Side-chain replacements in a minibinder for a DUF86 protein

The target is a DUF86 domain-containing protein from Bacillales, possibly shown here as a single domain. All structures and binding effects below come from computer prediction, and none from an experiment.

Target sequence: MYFVDLKRLETRLAYYEELLQEFSELNQGDIQNQQRSLERITHMLLEVMMDVGNQMIDGFIMRDPGSYDDIMDILVDEKVISKENGKSIKKLIPWRKELLQNYTELDASALYFAYKRECDALMQFPARVRTYIEQEMGPVSAFLPQKE

Starting binder, a 75-residue helical minibinder: MTLEEVRREIEEFEAILEGDDAEALAKNKARLMKLFAHFYALVDQGKVTSAEYDEVSAALEDVKKRYRKKARALQ

Predicted complex (target, then binder):
């Protein structure tokens, strides 16, 4: 795992955790007035998960993904995340198209509640990634930078 | 492991990648990961010239790319 950029990975996970905190601070009763923040937060939560997933796939030499859905399936197959959390996260992937292409017709309330329903999986994601890296790098720790 | 041993291992992986044996790919994943680690250990020890780095790192990345692609194709 020497070629795994652990600093970049941790930077991504830390940013993801900031976004989760910001999502938790959104006022459910005032979503329309926070719509731009909601859009940015939900979009980036998804993009960071995909970027982390791709970094894991490359660094641990997993199979190539064919889609964003497949990134999650690969992480489930490799036991990075649970099957339940993979199903949960995949429910959010269609929102990427809505955010990128259909933004003039975006249902902000539906977006907010879709992410709220899957919040347990979103919250578990960074810890599951860190746990996997810790477990897999133990056998090859001689290759890792000791000043992480 | 020496740099020449790394080159020899790359050739062995290239041979594995010529086939379509999904079990062989899965069994050799850990070995490929170790090969990357061995190469970068040589780099850190100053045992690899700039030209050798360019040659061998490109070959390793190509093997990794082909491995991931074939693993997808054979799933």

The site combines the target's N-terminus (M1 to V4), a helix end and loop (I57 to G66), E78, and a C-terminal stretch that includes M137, V140 and F143. The binder faces it with helices 2 and 3. Each mutant is made from the reference, meaning the best design so far, and compared with it.

Mutant 1. Predicted engagement of the target by the M33F/Y67W variant intensifies greatly. On binder helix 2, M33 lies against target M1, F60 and I61, whereas F33 exchanges M1 for F3. On helix 3, W67 covers target I61 as the tyrosine did. Binder K29 gains contact with I61 but loses its hydrogen bond to the target F60 backbone. Larger aromatic surfaces plausibly fit this hydrophobic patch better, though neither replacement can be credited alone. Both carry forward in the new reference.

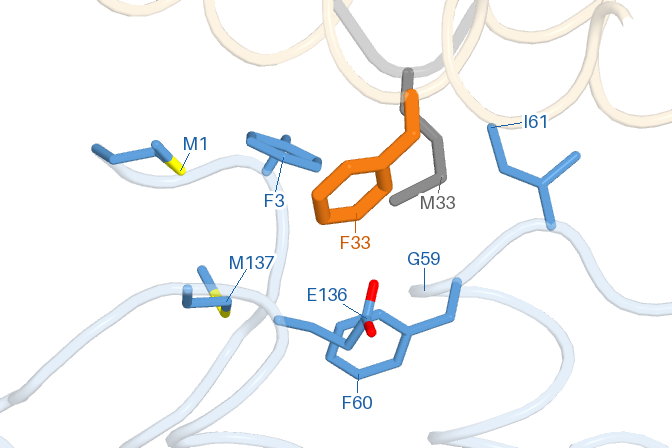
M33F near target M1, F3, F60 and I61, with the old side chain gray, the new one orange and target residues blue. Only one of the repeated predictions is pictured each time, with dashes for its possible hydrogen bonds; the description keeps to bonds found in a majority of the models.

Mutant 2. With L32M and F33I in place, predicted binding falls sharply. Both helix 2 positions keep their partners: target I61 for M32, and F3, F60 and I61 for I33. However, binder Y40 leaves target F3, and binder K64 loses its backbone hydrogen bond to target D58. A short, branched isoleucine may fill the patch less well than a ring, although the flexible methionine could also contribute.

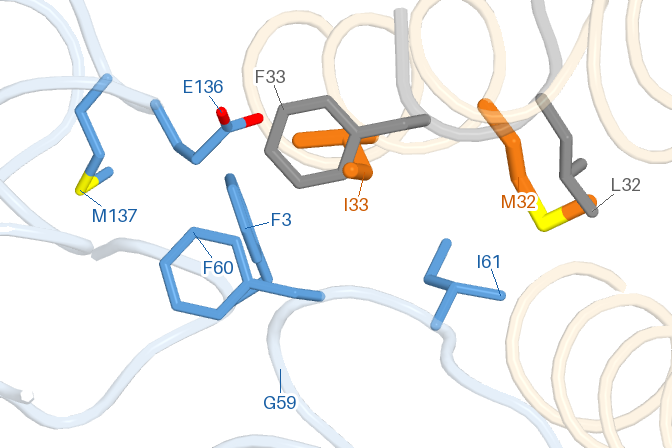
F33I and L32M with target F3, F60 and I61.

Mutant 3. With K29L and F36Y, the modelled association of this binder with the target seems to deteriorate severely. No reliable placement emerges, so only the old helix 2 contacts are informative. Leucine cannot reproduce the salt bridge from K29 to target E78, and tyrosine adds a polar hydroxyl where F36 meets the nonpolar target residues F3 and I61. Either could be costly.

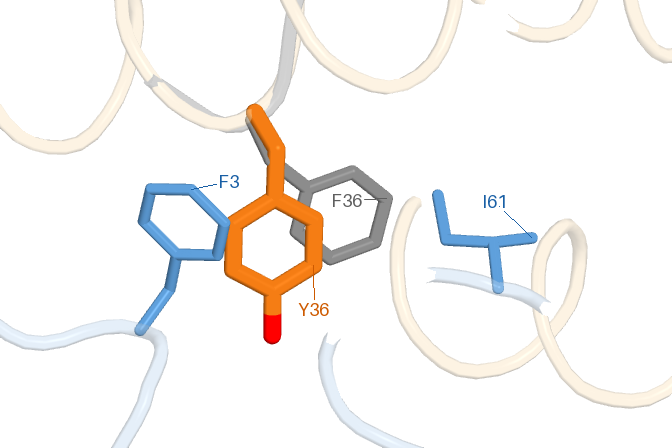
F36Y laid onto the reference pose, beside target F3 and I61.

Mutant 4. Computed engagement by the F33H/A71V variant wanes drastically, and its position on the target is uncertain. Histidine is smaller and more polar than F33, probably a poor match for target F3, F60 and I61. On helix 3, valine adds branching and a weaker helical preference where A71 rests against target R63.

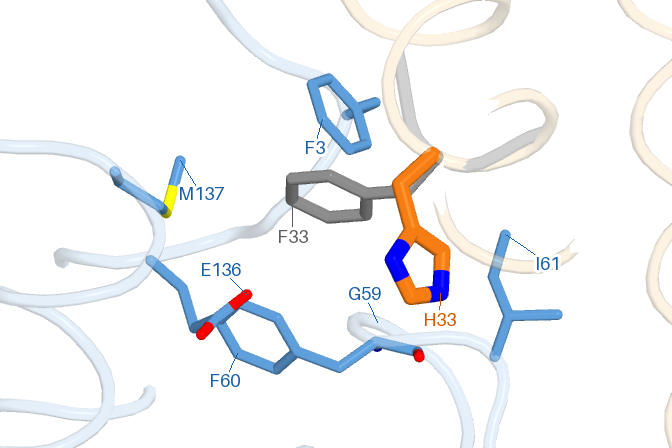
F33H laid onto the reference pose, near target F3, F60 and I61.

Mutant 5. With F36L and A71V in place, expected binding drops steeply, and the binder shifts on the target. L36 still meets target F3 but trades I61 for M137, while V71 leaves R63 and only grazes I61. Binder K29 gains backbone hydrogen bonds to target F60 and I61 but loses E78, and binder L32 moves from I61 to F3. The F36 ring and the small A71 may both help seat the helices.

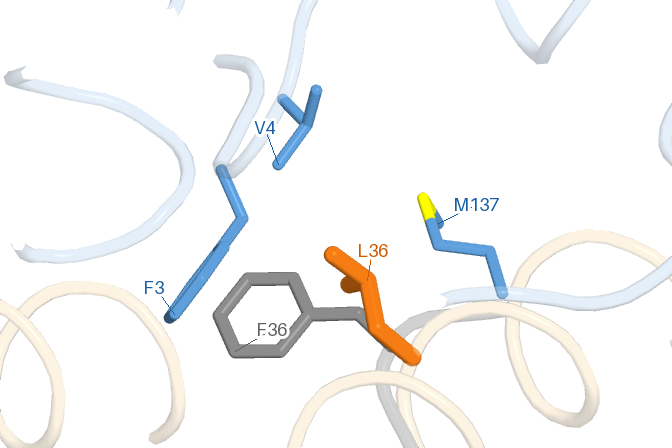
F36L with target F3, V4 and M137, the old binder laid onto the new pose.

Mutant 6. With K29R and D44E, the predicted association seems to improve. R29 keeps the lysine's contact with target I61 and its salt bridge to E78, and restores the hydrogen bond to the F60 backbone. Arginine's broad guanidinium group is well suited to serving an acid and a carbonyl at once. Farther along helix 2, D44 had hydrogen-bonded to the target M1 backbone, whereas the longer E44 lies against P145. Their separate effects are unknown, and both join the reference.

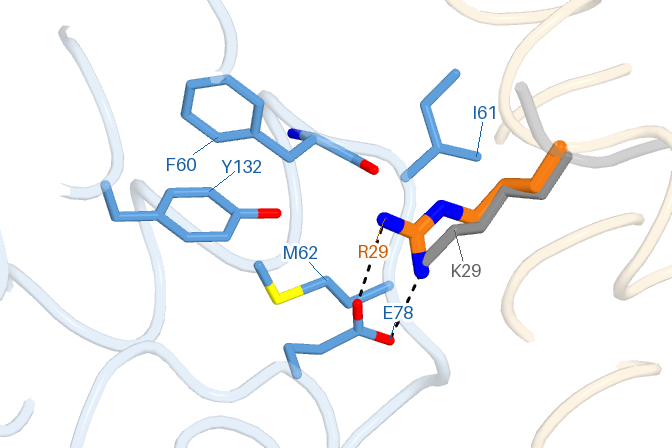
K29R among target F60, I61, M62, E78 and Y132.

Mutant 7. Modelled engagement by the W67M/A73E variant wanes. W67 sits against target I61, but M67 hardly reaches it. Binder F36 also loses I61, while F33 picks up target M137. Position 73, on helix 3, has no lasting target contact as either residue, so removal of the broad indole ring is the likelier cause.

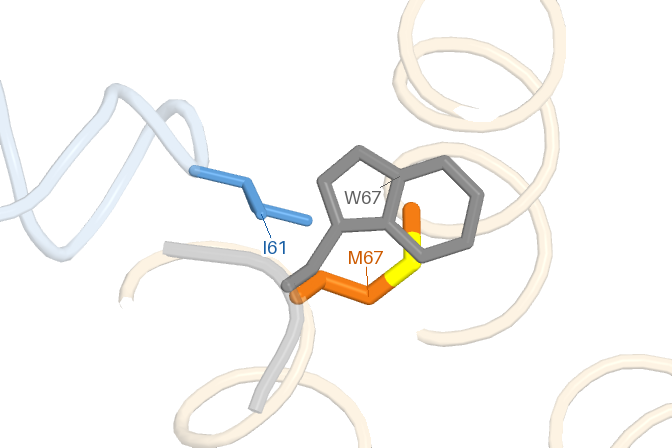
W67M beside target I61.

Mutant 8. With A37L and A73E in place, predicted binding falls. On helix 2, A37 nestles against target F3, V140 and F143. L37 keeps F3 and V140 but loses F143, as does neighboring binder H38. E73 again makes no regular contact. The larger leucine may hold the target's C-terminal stretch away from the binder.

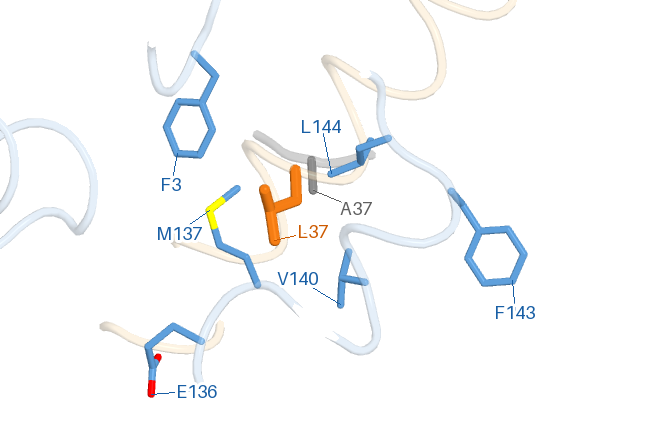
A37L with target F3, V140, F143 and L144.

Mutant 9. With E14R and W67M, the computed association seems to deteriorate greatly. Position 14, on helix 1, stays off the interface, and M67 fails to maintain the tryptophan's hold on target I61. A second setback with W67M supports a role for the ring, though the contacts do not explain why this one is larger.

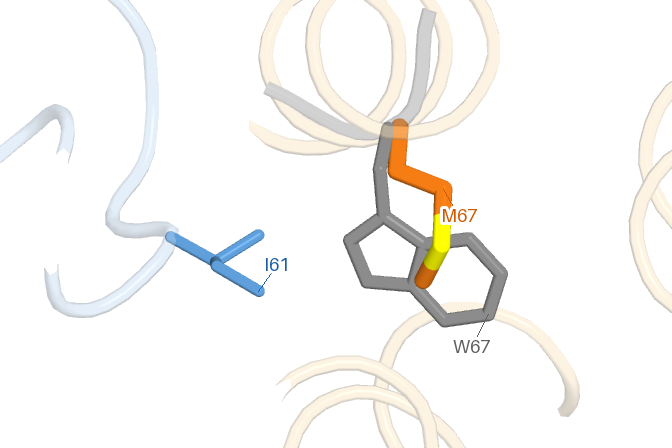
W67M and target I61.

Mutant 10. Predicted engagement by the E4D/A37L variant wanes. Position 4, on helix 1, has no persistent target partner before or after. L37 and binder H38 again lose target F143, although binder Y53 gains target M1. The same pattern with a different companion replacement strengthens the inference that position 37 should stay small.

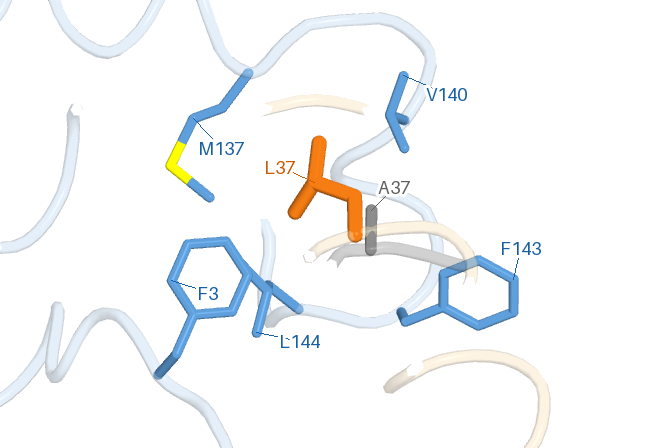
A37L near target F3, M137, V140 and F143.

Mutant 11. With K64R and K69R in place on helix 3, expected binding falls heavily. R64 retains the lysine's salt bridge and backbone hydrogen bond to target D58 and its contact with I61, but no longer lies snugly against D58. Position 69 only brushes target D64 in either form. Arginine may fit less neatly at position 64, but such small contact changes hardly account for the size of the drop.

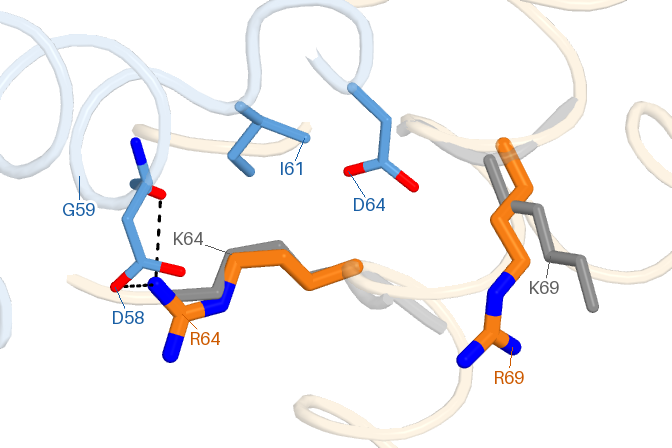
K64R and K69R with target D58, G59, I61 and D64.

Mutant 12. With E44I and R72N, the modelled association seems to deteriorate markedly. I44 meets target P145 as the glutamate did. On helix 3, R72 runs along target D64 and hydrogen-bonds to the P65 backbone, whereas the shorter, neutral N72 only hydrogen-bonds to D64. Binder F36 and W67 both lose target I61, and H38 loses F143, although F33 gains E136 and M137. Losing arginine's reach may loosen the interface, but E44I could share the blame.

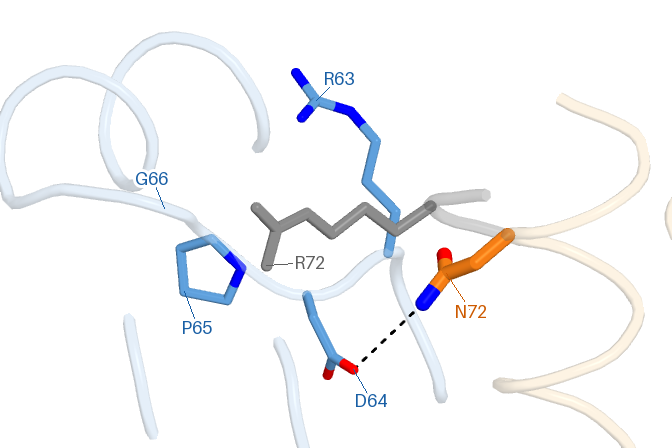
R72N beside target R63, D64, P65 and G66.

Mutant 13. Computed engagement by the E14R/K69R variant persists essentially unchanged, and the reference stays. R14 remains clear of the target, R69 skims target D64 as the lysine did, and binder F33 gains target M137. That this pair is tolerated points to W67M as the main liability in mutant 9, and to K64R in mutant 11.

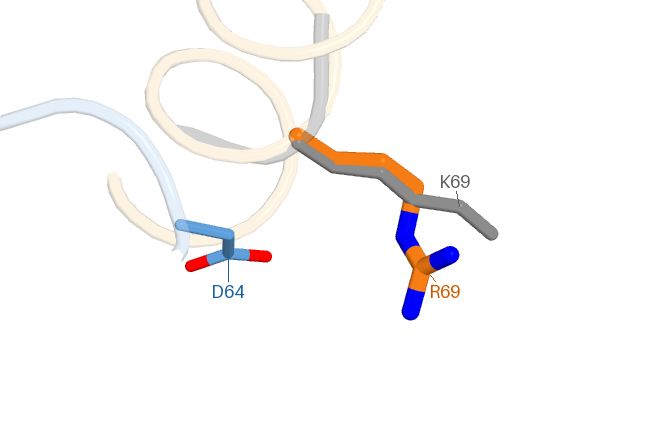
K69R and target D64.

Mutant 14. With R29E and Y40L in place, predicted binding plunges, leaving no dependable bound arrangement. Glutamate puts a negative charge where R29 paired with target E78, and cannot donate the hydrogen bond to the F60 backbone. Leucine removes the helix 2 ring that lay across target Y2 and F3. Charge repulsion is a plausible cause, but is not tested alone.

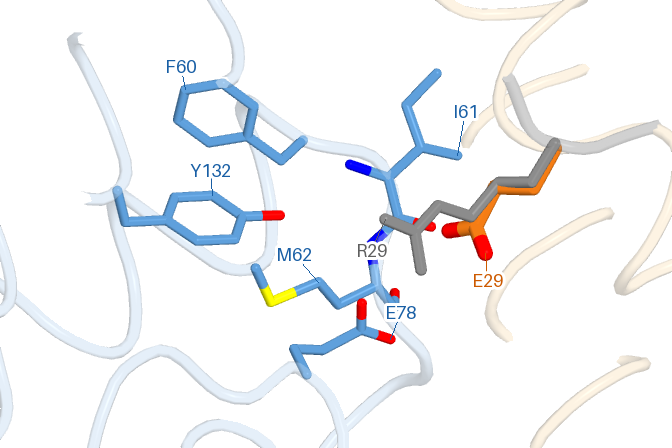
R29E laid onto the reference pose, near target F60, I61 and E78.

Mutant 15. With K34V and R68E, the predicted association seems to deteriorate badly, and the binder finds no convincing position. K34, on helix 2, makes only glancing contact with target V140. R68, on helix 3, lies along target I57, D58 and I61 to D64, forms salt bridges with D58 and D64, and hydrogen-bonds to the M62 backbone. A glutamate between those acids would probably be repelled, making R68E the stronger suspect.

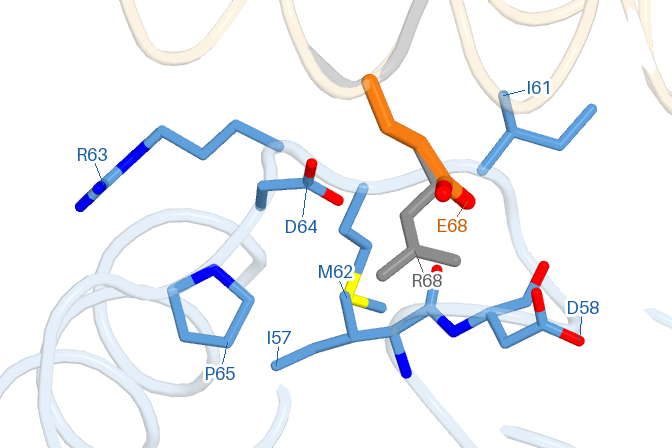
R68E laid onto the reference pose, with target D58, M62, R63 and D64.

Mutant 16. Modelled engagement by the F33L/A37I variant wanes. L33 keeps target F3, F60 and I61 but loses the phenylalanine's reach to V140. I37 meets target Y2 and F3, giving up V140 and F143. Binder H38 also loses F143, and binder K64 its backbone hydrogen bond to target D58. Hydrophobicity alone appears insufficient here, with a ring better placed at 33 and a small residue at 37.

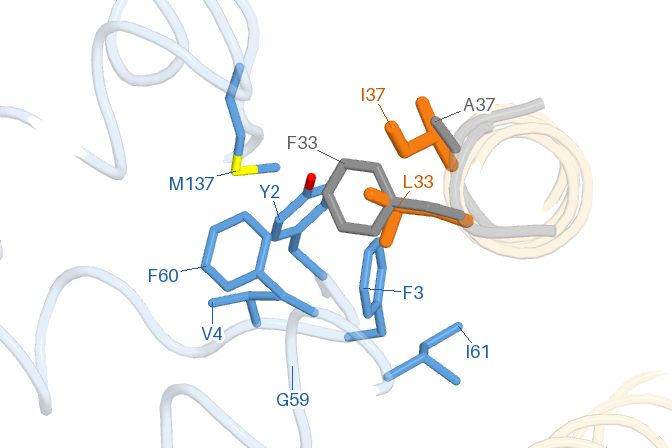
F33L and A37I with target Y2, F3, F60 and I61.

Mutant 17. With H38F and R68H in place, expected binding falls sharply, and no trustworthy pose results. F38 replaces a helix 2 histidine that touched target F143, with unknown effect. H68 is shorter than arginine and mostly uncharged, so it is unlikely to bridge target D58 and D64. This fits a need for a long, positive side chain there, even when the alternative is not acidic.

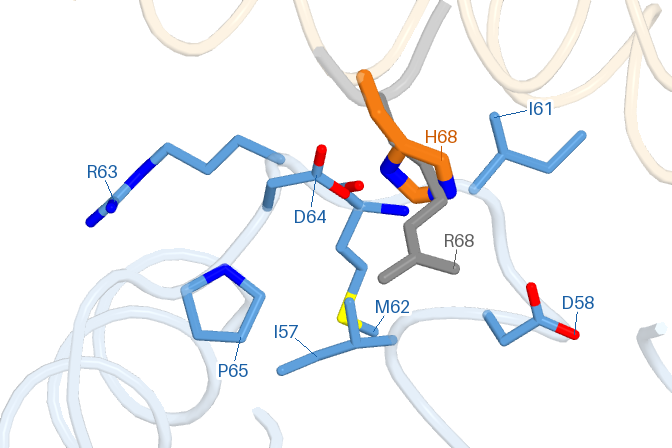
R68H laid onto the reference pose, with target D58, M62, R63 and D64.

The best design overall is mutant 6, which carries K29R, M33F, D44E and Y67W. It has a confidently modelled interface and is predicted to bind far better than the starting binder.

Final sequence: MTLEEVRREIEEFEAILEGDDAEALAKNRARLFKLFAHFYALVEQGKVTSAEYDEVSAALEDVKKRWRKKARALQ

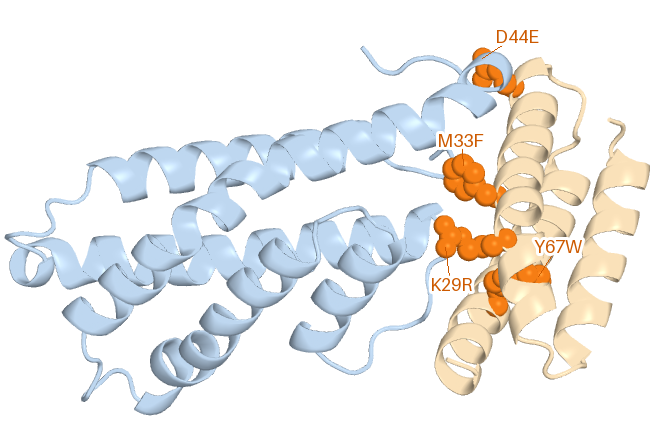
The final complex, with the target pale blue, the binder pale orange and side chains that differ from the start as orange spheres.

The predictions favor a binder that covers the hydrophobic patch of target F3, F60 and I61 with aromatic rings: binder F33, F36 and W67, flanked by L32 and Y40. They favor a small A37, which lets it and binder H38 approach target F143, and more tentatively a small A71 against target R63. Around this center, they favor long, positive side chains matched to the target's acids and backbone carbonyls: binder R29 for E78 and F60, K64 for D58, R68 for D58, D64 and M62, and R72 for D64 and P65. Binder E44 beside target P145 belongs to the best design, but its own contribution is unresolved.

Because the replacements come in pairs, these preferences are inferences. The predictions argue against removing the central rings or making them more polar, enlarging position 37, neutralizing or reversing the positive charges, and assuming that arginine can stand in for K64.